Engineer: The target is a NIPSNAP domain-containing protein from Paenibacillus: MCKVFVEYTIDQENRLTYLYYMQKIIKQTGLELFEGTDQPGLFIEIWSDVNYTDYESMKIERLNPIKGSVWESFEDMILGGLSKLHIWHFSNPHTE

The starting antibody Fv, numbered sequentially along its heavy (HC) and light (LC) chains, is: VH: QVQLQQPGAELVMPGASVKLSCKASGYTFTDYNMHWVKQRPGEGLEWIGEIDPDNGKTNDNQKFKGKATLTVDKSSSTAYMQLSSLTSEDSAVYYCARAKLFLGFITYLDYWGQGTSVTVSS VL: DIQMTQSPSSLSASLGGKVTITCKASQDIRKYLAWYQHKPGKGPRLLIHYASHLQPGIPSRFSGSGSGRDYSFSISNLEPVDIATYYCLQNTYPYTFGAGTKLELK

Here is the predicted structure of the unmutated complex.
């Protein structure tokens, strides 16, 4: 079982626009989205069952979105820009 | 199950307009963008544009600017494309297709209507 | 706009055989490419998205690969139901299709 975690902070002025985009994505993909209880504007995306190859593709797109992508405008909404977007791939720990 | 229903054929006069329908069922209509595609007889497929049925915003192929207008009726789960100032070049099969996202960024057209054959009489 | 050069324009192959169709993009499309099957009187059917991801319910004898500008689609163990026209679609904005490949069985 594998998960991808994406973390960034959204400027408050962009919060409503950001949540509008994310609602469409959540409904189509089953992505889980959370905001920091003590850190308003800090968001974590959790993507389940994403293999490492697909994670590498996600990382490229999130850091370098193509024209027309739903992520194209994210740099403008993320506090500090895309250099402050962090993305990781996690799998179940091995016991060997 | 996801279905996109289109009328089978339309016979129209040159210079007229026609409004093509695409009735969606089996899913939440406002959650997925609707695309339109043209195929002239003996030719390949050509993308016309897309509409977000939640807010009515469109992304149109510039080639069809002024020719095709995309709209929706949320209450009937129906997408529409109006073709104006019809000429023989507009005689084609027109498909609607639902868009889905893979990994949140890869759009693909997963379900298609059977197409409406538009014939512009000469 | 991105041009998609699809080859060949037509194929003739034997039952049980294998065919390969290619699409070359005029620029890097980063695997934003899908393959469709189209039969007369029906809407296109999605086979493969994101260059290599098989759509659920599509038999594993269909496959796709490629990256950058160069993409391939193959059908192995050909069956009579595979008679159709096949299209690639690049799905960066604006979307463009290959010209199609008509498959016939000998």
């Amino acid at each position: 079982m594998c998960k991808v975690f994406v973390e960034y902070t959204i400027d408050q002025e962009n919060r409503l626009t950001y949540l509008y985009y994310m609602q469409k994505i959540i409904k189509q993909t089953g992505l889980e989205l959370f905001e920091g209880t003590d850190q308003p504007g800090l968001f974590i995306e959790i993507w389940s069952d994403v293999n490492y190859t697909d994670y590498e593709s996600m990382k490229i797109e999130r850091l370098n979105p193509i024209k027309g992508s739903v992520w194209e405008s994210f740099e403008d909404m993320i506090l500090g820009g895309l250099s402050k977007l962090h993305i990781w791939h996690f799998s179940n720990p091995h016991t060997e | 199950q996801v279905q996109l229903q289109q009328p089978g054929a339309e016979l129209v006069m040159p210079g007229a307009s026609v409004k093509l329908s695409c009735k969606a069922s089996g899913y939440t209509f406002t959650d997925y963008n609707m695309h339109w595609v043209k195929q002239r007889p003996g030719e390949g497929l050509e993308w016309i544009g897309e509409i977000d049925p939640d807010n009515g915003k469109t992304n149109d192929n510039q080639k069809f600017k002024g020719k095709a207008t995309l709209t929706v009726d949320k209450s009937s789960s129906t997408a529409y494309m109006q073709l104006s100032s019809l000429t023989s070049e507009d005689s084609a099969v027109y498909y609607c297709a639902r868009a889905k996202l893979f990994l949140g960024f890869i759009t693909y057209l997963d379900y298609w209507g059977q197409g409406t054959s538009v014939t512009v009489s000469s | 706009d991105i041009q998609m050069t699809q080859s060949p324009s037509s194929l003739s192959a034997s039952l049980g055989g294998k065919v390969t169709i290619t699409c070359k993009a005029s620029q890097d499309i980063r695997k934003y490419l899908a393959w469709y099957q189209h039969k007369p009187g029906k809407g296109p059917r999605l086979l493969i998205h994101y260059a290599s991801h098989l759509q659920p319910g599509i038999p594993s004898r269909f496959s796709g690969s490629g990256s950058g500008r160069d993409y391939s689609f193959s059908i192995s163990n050909l069956e009579p139901v595979d008679i159709a026209t096949y299209y690639c679609l690049q799905n960066t904005y604006p979307y463009t299709f290959g010209a199609g490949t008509k498959l016939e069985l000998k």

Analyst: All structures and outcomes here are computed predictions, untested by experiment.

Engineer: In the first round, is HC F102W likely to make the binder stickier?

Analyst: No, likely unchanged. In CDR-H3, phenylalanine only grazes target D54. The larger tryptophan rests against it, but to no evident benefit, so the starting design remains the parent.

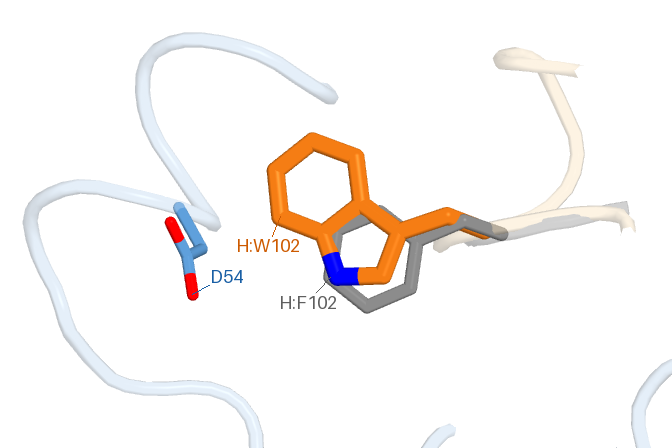
HC F102W beside target D54, with the old side chain gray, the new one orange and the target blue. Here and below, any dashes link polar atoms that lie close in one sampled model; some don't hold up in repeat predictions, and the text doesn't count them.

Engineer: Is the LC Y32R variant expected to bind worse?

Analyst: No, about equally. This CDR-L1 position trades a hydrogen bond with target E61 for a salt bridge and still leans on target I66. Either pairing seems acceptable here, and the parent keeps tyrosine.

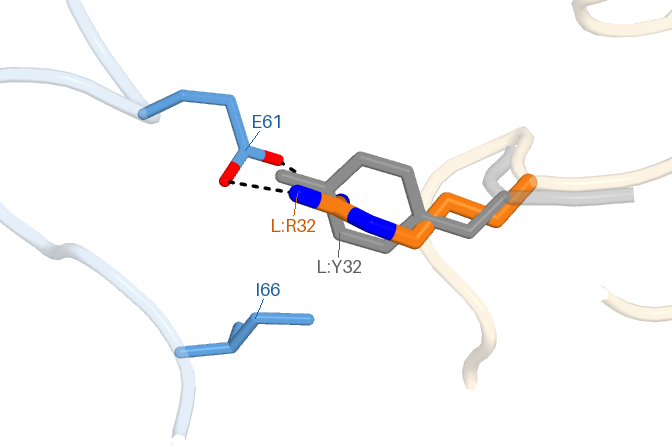
LC Y32R with target E61 and I66.

Engineer: I only have budget for improved binding. Does HC Y32Q qualify?

Analyst: It doesn't; predicted binding is flat. Glutamine in CDR-H1 gives up most of tyrosine's packing against target Q28. HC D31 loses its salt bridge to target K27, and HC L101 its backbone hydrogen bond to Q28. New packing elsewhere, on target T29 and E61, may compensate.

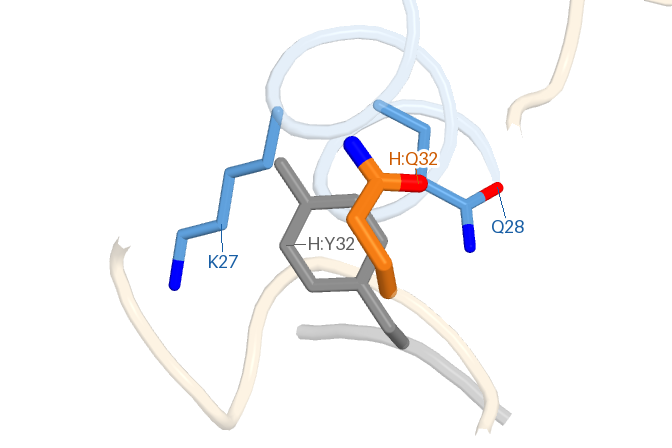
HC Y32Q with target K27 and Q28.

Engineer: How should HC G104R + LC R30D rank against the parent?

Analyst: Far below it in predicted binding. In the parent, HC G104 in CDR-H3 makes a backbone hydrogen bond to target W71. LC R30 in CDR-L1 forms a salt bridge with target E61, hydrogen-bonds to the target N64 backbone and touches target I66. The variant cannot be placed reliably. Aspartate might repel E61, but neither mutation can be blamed alone.

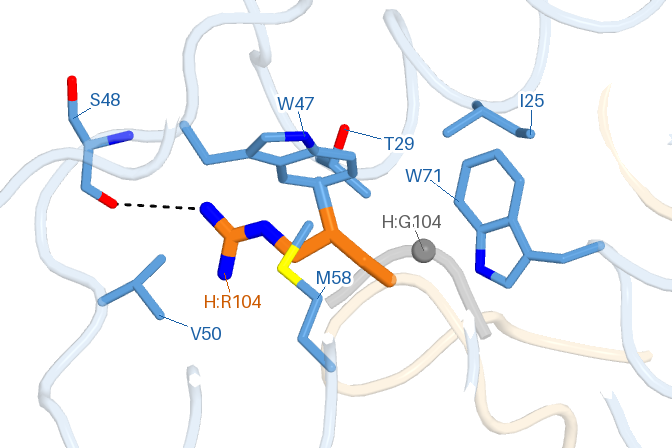
HC G104R with target residues including W47, M58 and W71.

Engineer: Is HC G104Y likely to make the binder stickier?

Analyst: No, likely unchanged. The backbone bond to target W71 survives, and the ring meets target T29 and W47, so a large side chain can fit. However, HC L103 loses contact with target V50 and M58, perhaps cancelling the gain. Glycine stays.

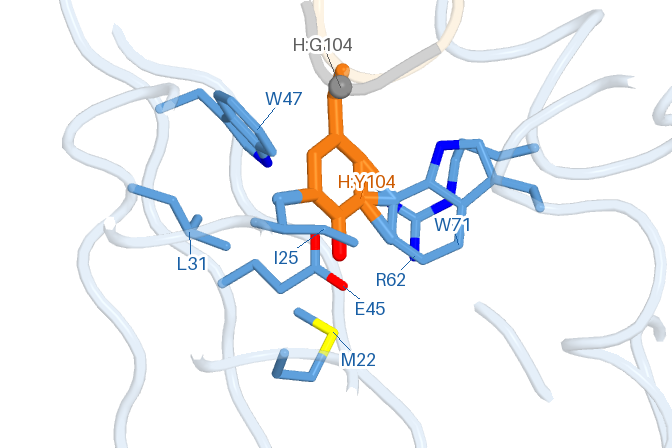
HC G104Y with target residues including I25, W47 and W71.

Engineer: Is LC Y32F predicted to bind worse?

Analyst: No, about equally. Removing the hydroxyl removes the hydrogen bond to target E61, but the ring lies against both E61 and target I66. That bond appears dispensable in this parent, which is retained.

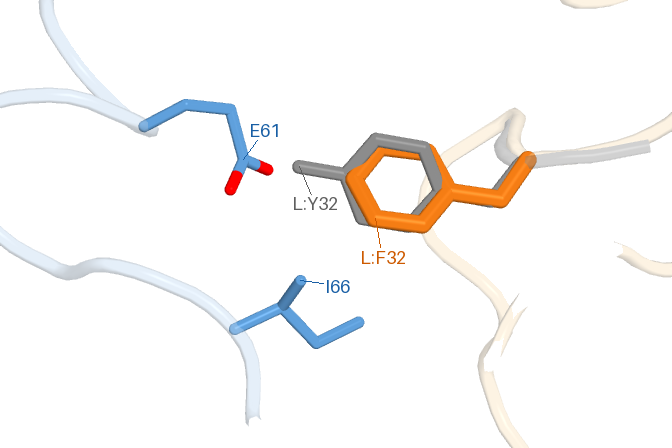
LC Y32F with target E61 and I66.

Engineer: Does HC D31L qualify for my budget?

Analyst: It doesn't; computed binding is flat. This CDR-H1 residue loses its salt bridge to target K27, yet keeps its packing there and its backbone hydrogen bond to target Q28. The charge probably contributes little.

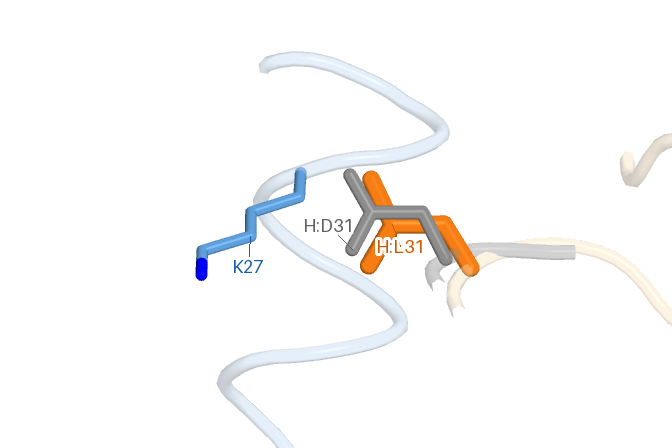
HC D31L beside target K27.

Engineer: Where should HC G104V + LC H53N rank against the parent?

Analyst: Far below it in modelled binding. The parent hydrogen-bonds to target W71 through HC G104, and to target D54 through LC H53 in CDR-L2. No trustworthy arrangement emerges for the variant. Valine branches close to the backbone and might strain a loop that accepts tyrosine, but the LC mutation could also be responsible.

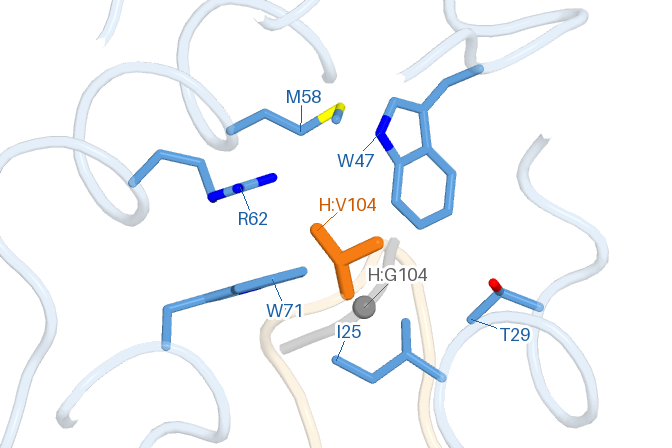
HC G104V with target residues including T29, W47 and W71.

Engineer: Is HC L101F likely to make the binder stickier?

Analyst: No, likely unchanged. This CDR-H3 position keeps its packing and backbone bond with target Q28 and now reaches target V70, while HC L103 comes away from target V50. The changes may offset each other, and leucine stays.

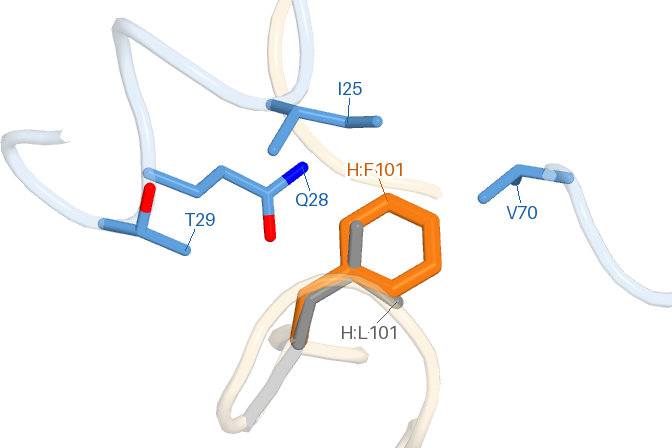
HC L101F with target I25, Q28, T29 and V70.

Engineer: Is HC D52F expected to bind worse?

Analyst: Yes, worse. The CDR-H2 aspartate forms a salt bridge with K24 on a target helix, whereas phenylalanine hardly reaches that lysine. The likely cost is a charge pair lost without useful packing in return. The parent keeps aspartate.

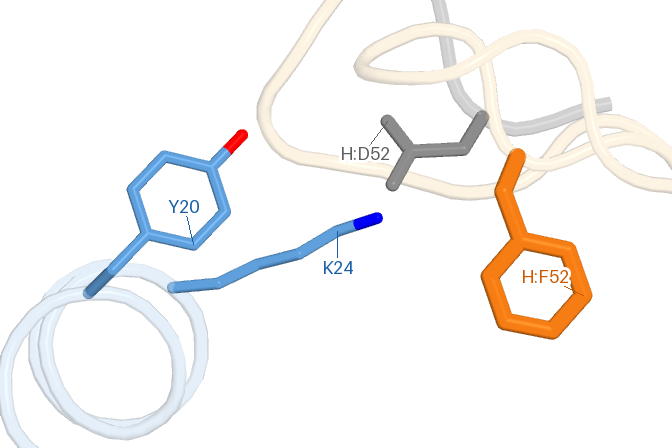
HC D52F with target Y20 and K24.

Engineer: Does LC P94Q earn a place in my budget?

Analyst: It does; predicted binding goes up, and this becomes the parent. Neither residue at this CDR-L3 position holds a steady contact with the target, but neighboring LC Y93 now meets target G68. Replacing the rigid proline may let the loop settle differently, an indirect effect the contacts cannot confirm.

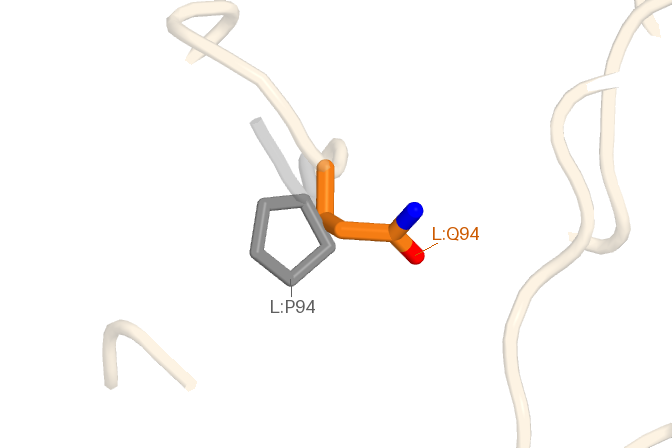
LC P94Q, with no target residue near enough to draw.

Engineer: How should HC L103W + LC R30S rank against this parent?

Analyst: Far below it in predicted binding. The parent's HC L103, in CDR-H3, nestles among target V50, D54 and M58, while LC R30 engages target E61, N64 and I66. The variant's placement is too uncertain to read contacts from. Tryptophan may crowd its site, and serine lacks arginine's reach and charge, but their effects are not separated.

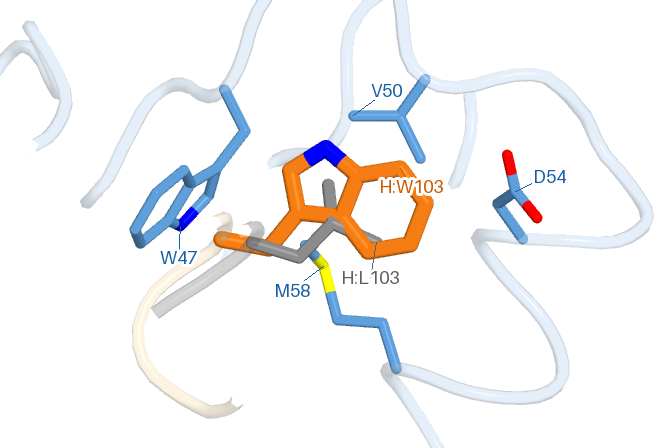
HC L103W with target W47, V50, D54 and M58.

Engineer: Is HC D31P + LC R30K likely to make the binder stickier?

Analyst: No, likely less sticky, so both are dropped. Proline loses the salt bridge to target K27 but keeps the other contacts, much as the tolerated leucine does. Lysine, though still positive, loses the links to target E61 and N64 and only brushes I66. That suggests arginine's forked, hydrogen-bonding tip matters, although proline may share the blame.

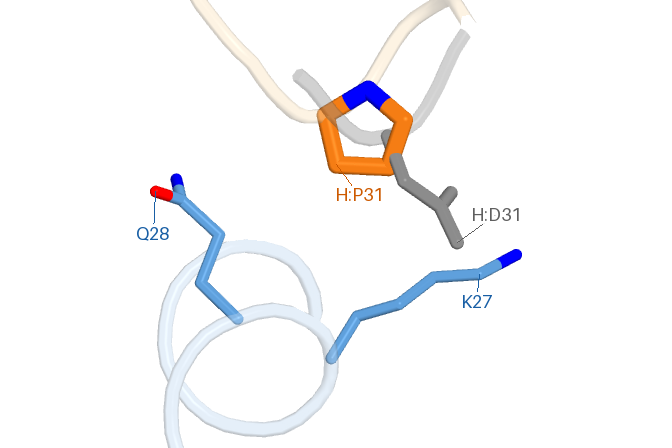
HC D31P with target K27 and Q28.

Engineer: Is HC Y32F + HC N55S predicted to bind worse?

Analyst: No, about equally. Phenylalanine covers target Q28 as tyrosine does, so the hydroxyl seems unnecessary. Serine in CDR-H2 gives up only a glancing contact with target Y20. The parent stands.

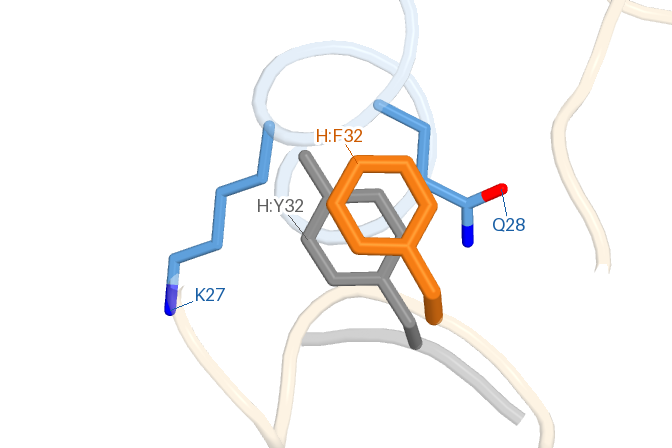
HC Y32F with target K27 and Q28.

Engineer: Does HC F102W + HC F105L qualify for the budget?

Analyst: It qualifies; modelled binding goes up, and both join LC P94Q in the parent. Tryptophan makes fuller contact with target D54, leucine keeps phenylalanine's contacts with target S57, M58 and E61, and HC L101 gains target V70. CDR-H3 may fit better along this helix. HC F102W alone is neutral in the starting design, but HC F105L has no solo round, so the credit goes to the pair.

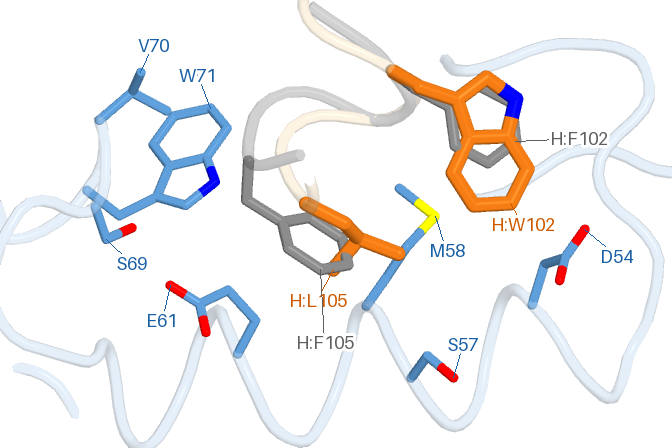
HC F102W + HC F105L with target residues including D54, S57, M58 and E61.

Engineer: How should HC L101F + LC Y32F rank against the updated parent?

Analyst: Below it in expected binding. HC L101 now lies against target I25, Q28, T29 and V70. Phenylalanine keeps the backbone bond but exchanges the Q28 and T29 packing for target W71, while LC F32 loses the hydrogen bond to target E61. Each mutation is neutral in the starting design, so the cost could come from combining them or from the changed parent. Neither is kept.

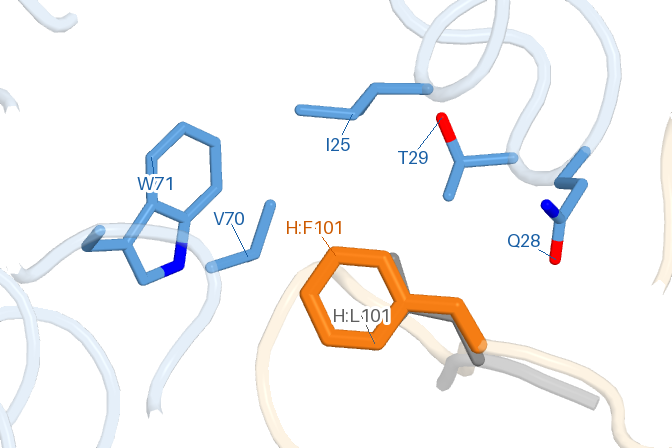
HC L101F with target I25, Q28, T29, V70 and W71.

Engineer: Is HC L101R likely to make the binder stickier?

Analyst: No, likely far less sticky. Arginine retains only target V70, losing target I25, T29 and Q28, backbone bond included. LC Y32 also stops packing against target E61. A charged side chain probably suits this partly hydrophobic patch poorly, and leucine stays.

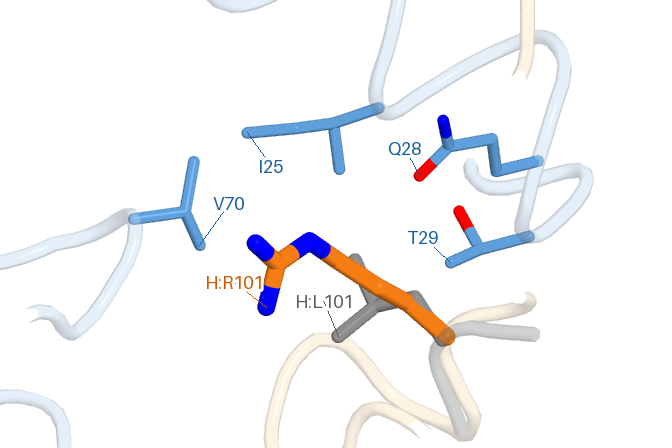
HC L101R with target I25, Q28, T29 and V70.

Engineer: On the current parent, is LC Y32R expected to bind worse?

Analyst: No, better, and it is carried forward. A salt bridge replaces the hydrogen bond and packing at target E61, and contact with target I66 remains. This apparently outweighs losing LC Y50's hydrogen bond to target S57 and LC T92's contact with I66. The same salt bridge brings no gain in the starting design, so the intervening mutations seem to matter, though the contacts don't show how.

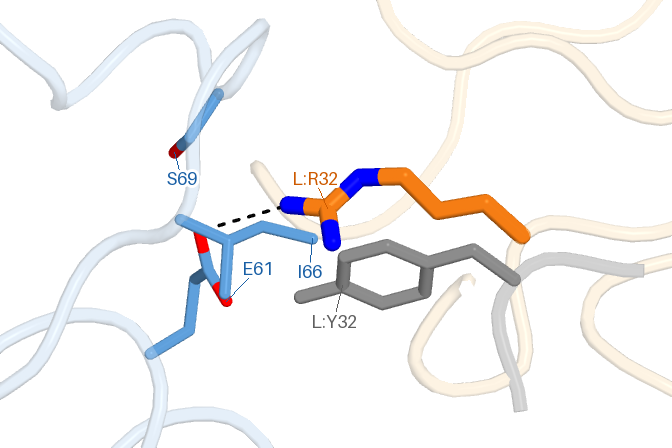
LC Y32R with target E61, I66 and S69.

Engineer: Which design is best overall?

Analyst: The one carrying HC F102W + HC F105L + LC Y32R + LC P94Q. Its interface is confidently modelled, and it is predicted to bind far better than the start. Its sequence is: VH: QVQLQQPGAELVMPGASVKLSCKASGYTFTDYNMHWVKQRPGEGLEWIGEIDPDNGKTNDNQKFKGKATLTVDKSSSTAYMQLSSLTSEDSAVYYCARAKLWLGLITYLDYWGQGTSVTVSS VL: DIQMTQSPSSLSASLGGKVTITCKASQDIRKRLAWYQHKPGKGPRLLIHYASHLQPGIPSRFSGSGSGRDYSFSISNLEPVDIATYYCLQNTYQYTFGAGTKLELK

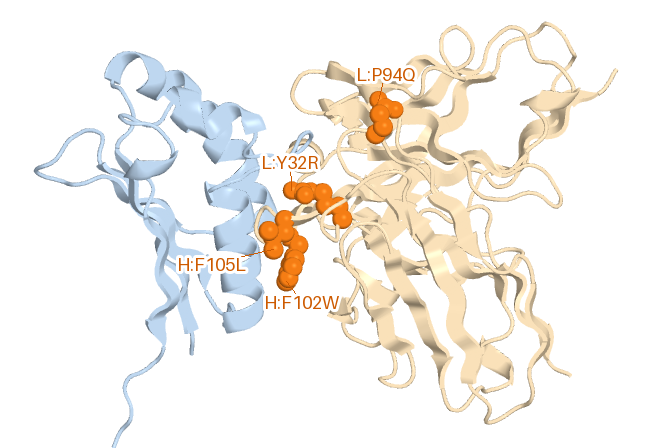
The final complex, with the target pale blue, the binder pale orange and side chains that differ from the start as orange spheres.

Engineer: What does this target want from a binder?

Analyst: The predictions favor a hydrophobic CDR-H3 flanked by complementary charges. Leucine suits HC 101, against target I25, Q28, T29 and V70, and HC 103, against target W47, V50, D54 and M58. HC W102 and HC L105 are favored together along the target helix from D54 to E61. Backbone hydrogen bonds tie the loop to target Q28 and W71, and glycine is enough at HC 104, though tyrosine is tolerated.

Around that core, they favor arginines at LC 30 and LC 32 for target E61 and I66, aspartate at HC 52 for target K24, and glutamine over proline at LC 94. HC 31 and HC 32 are more forgiving.

They argue against arginine at HC 101, phenylalanine at HC 52, and phenylalanines at both HC 101 and LC 32. Replacing LC R30 also looks risky, as do arginine or valine at HC 104 and tryptophan at HC 103, though that evidence comes only from paired mutations.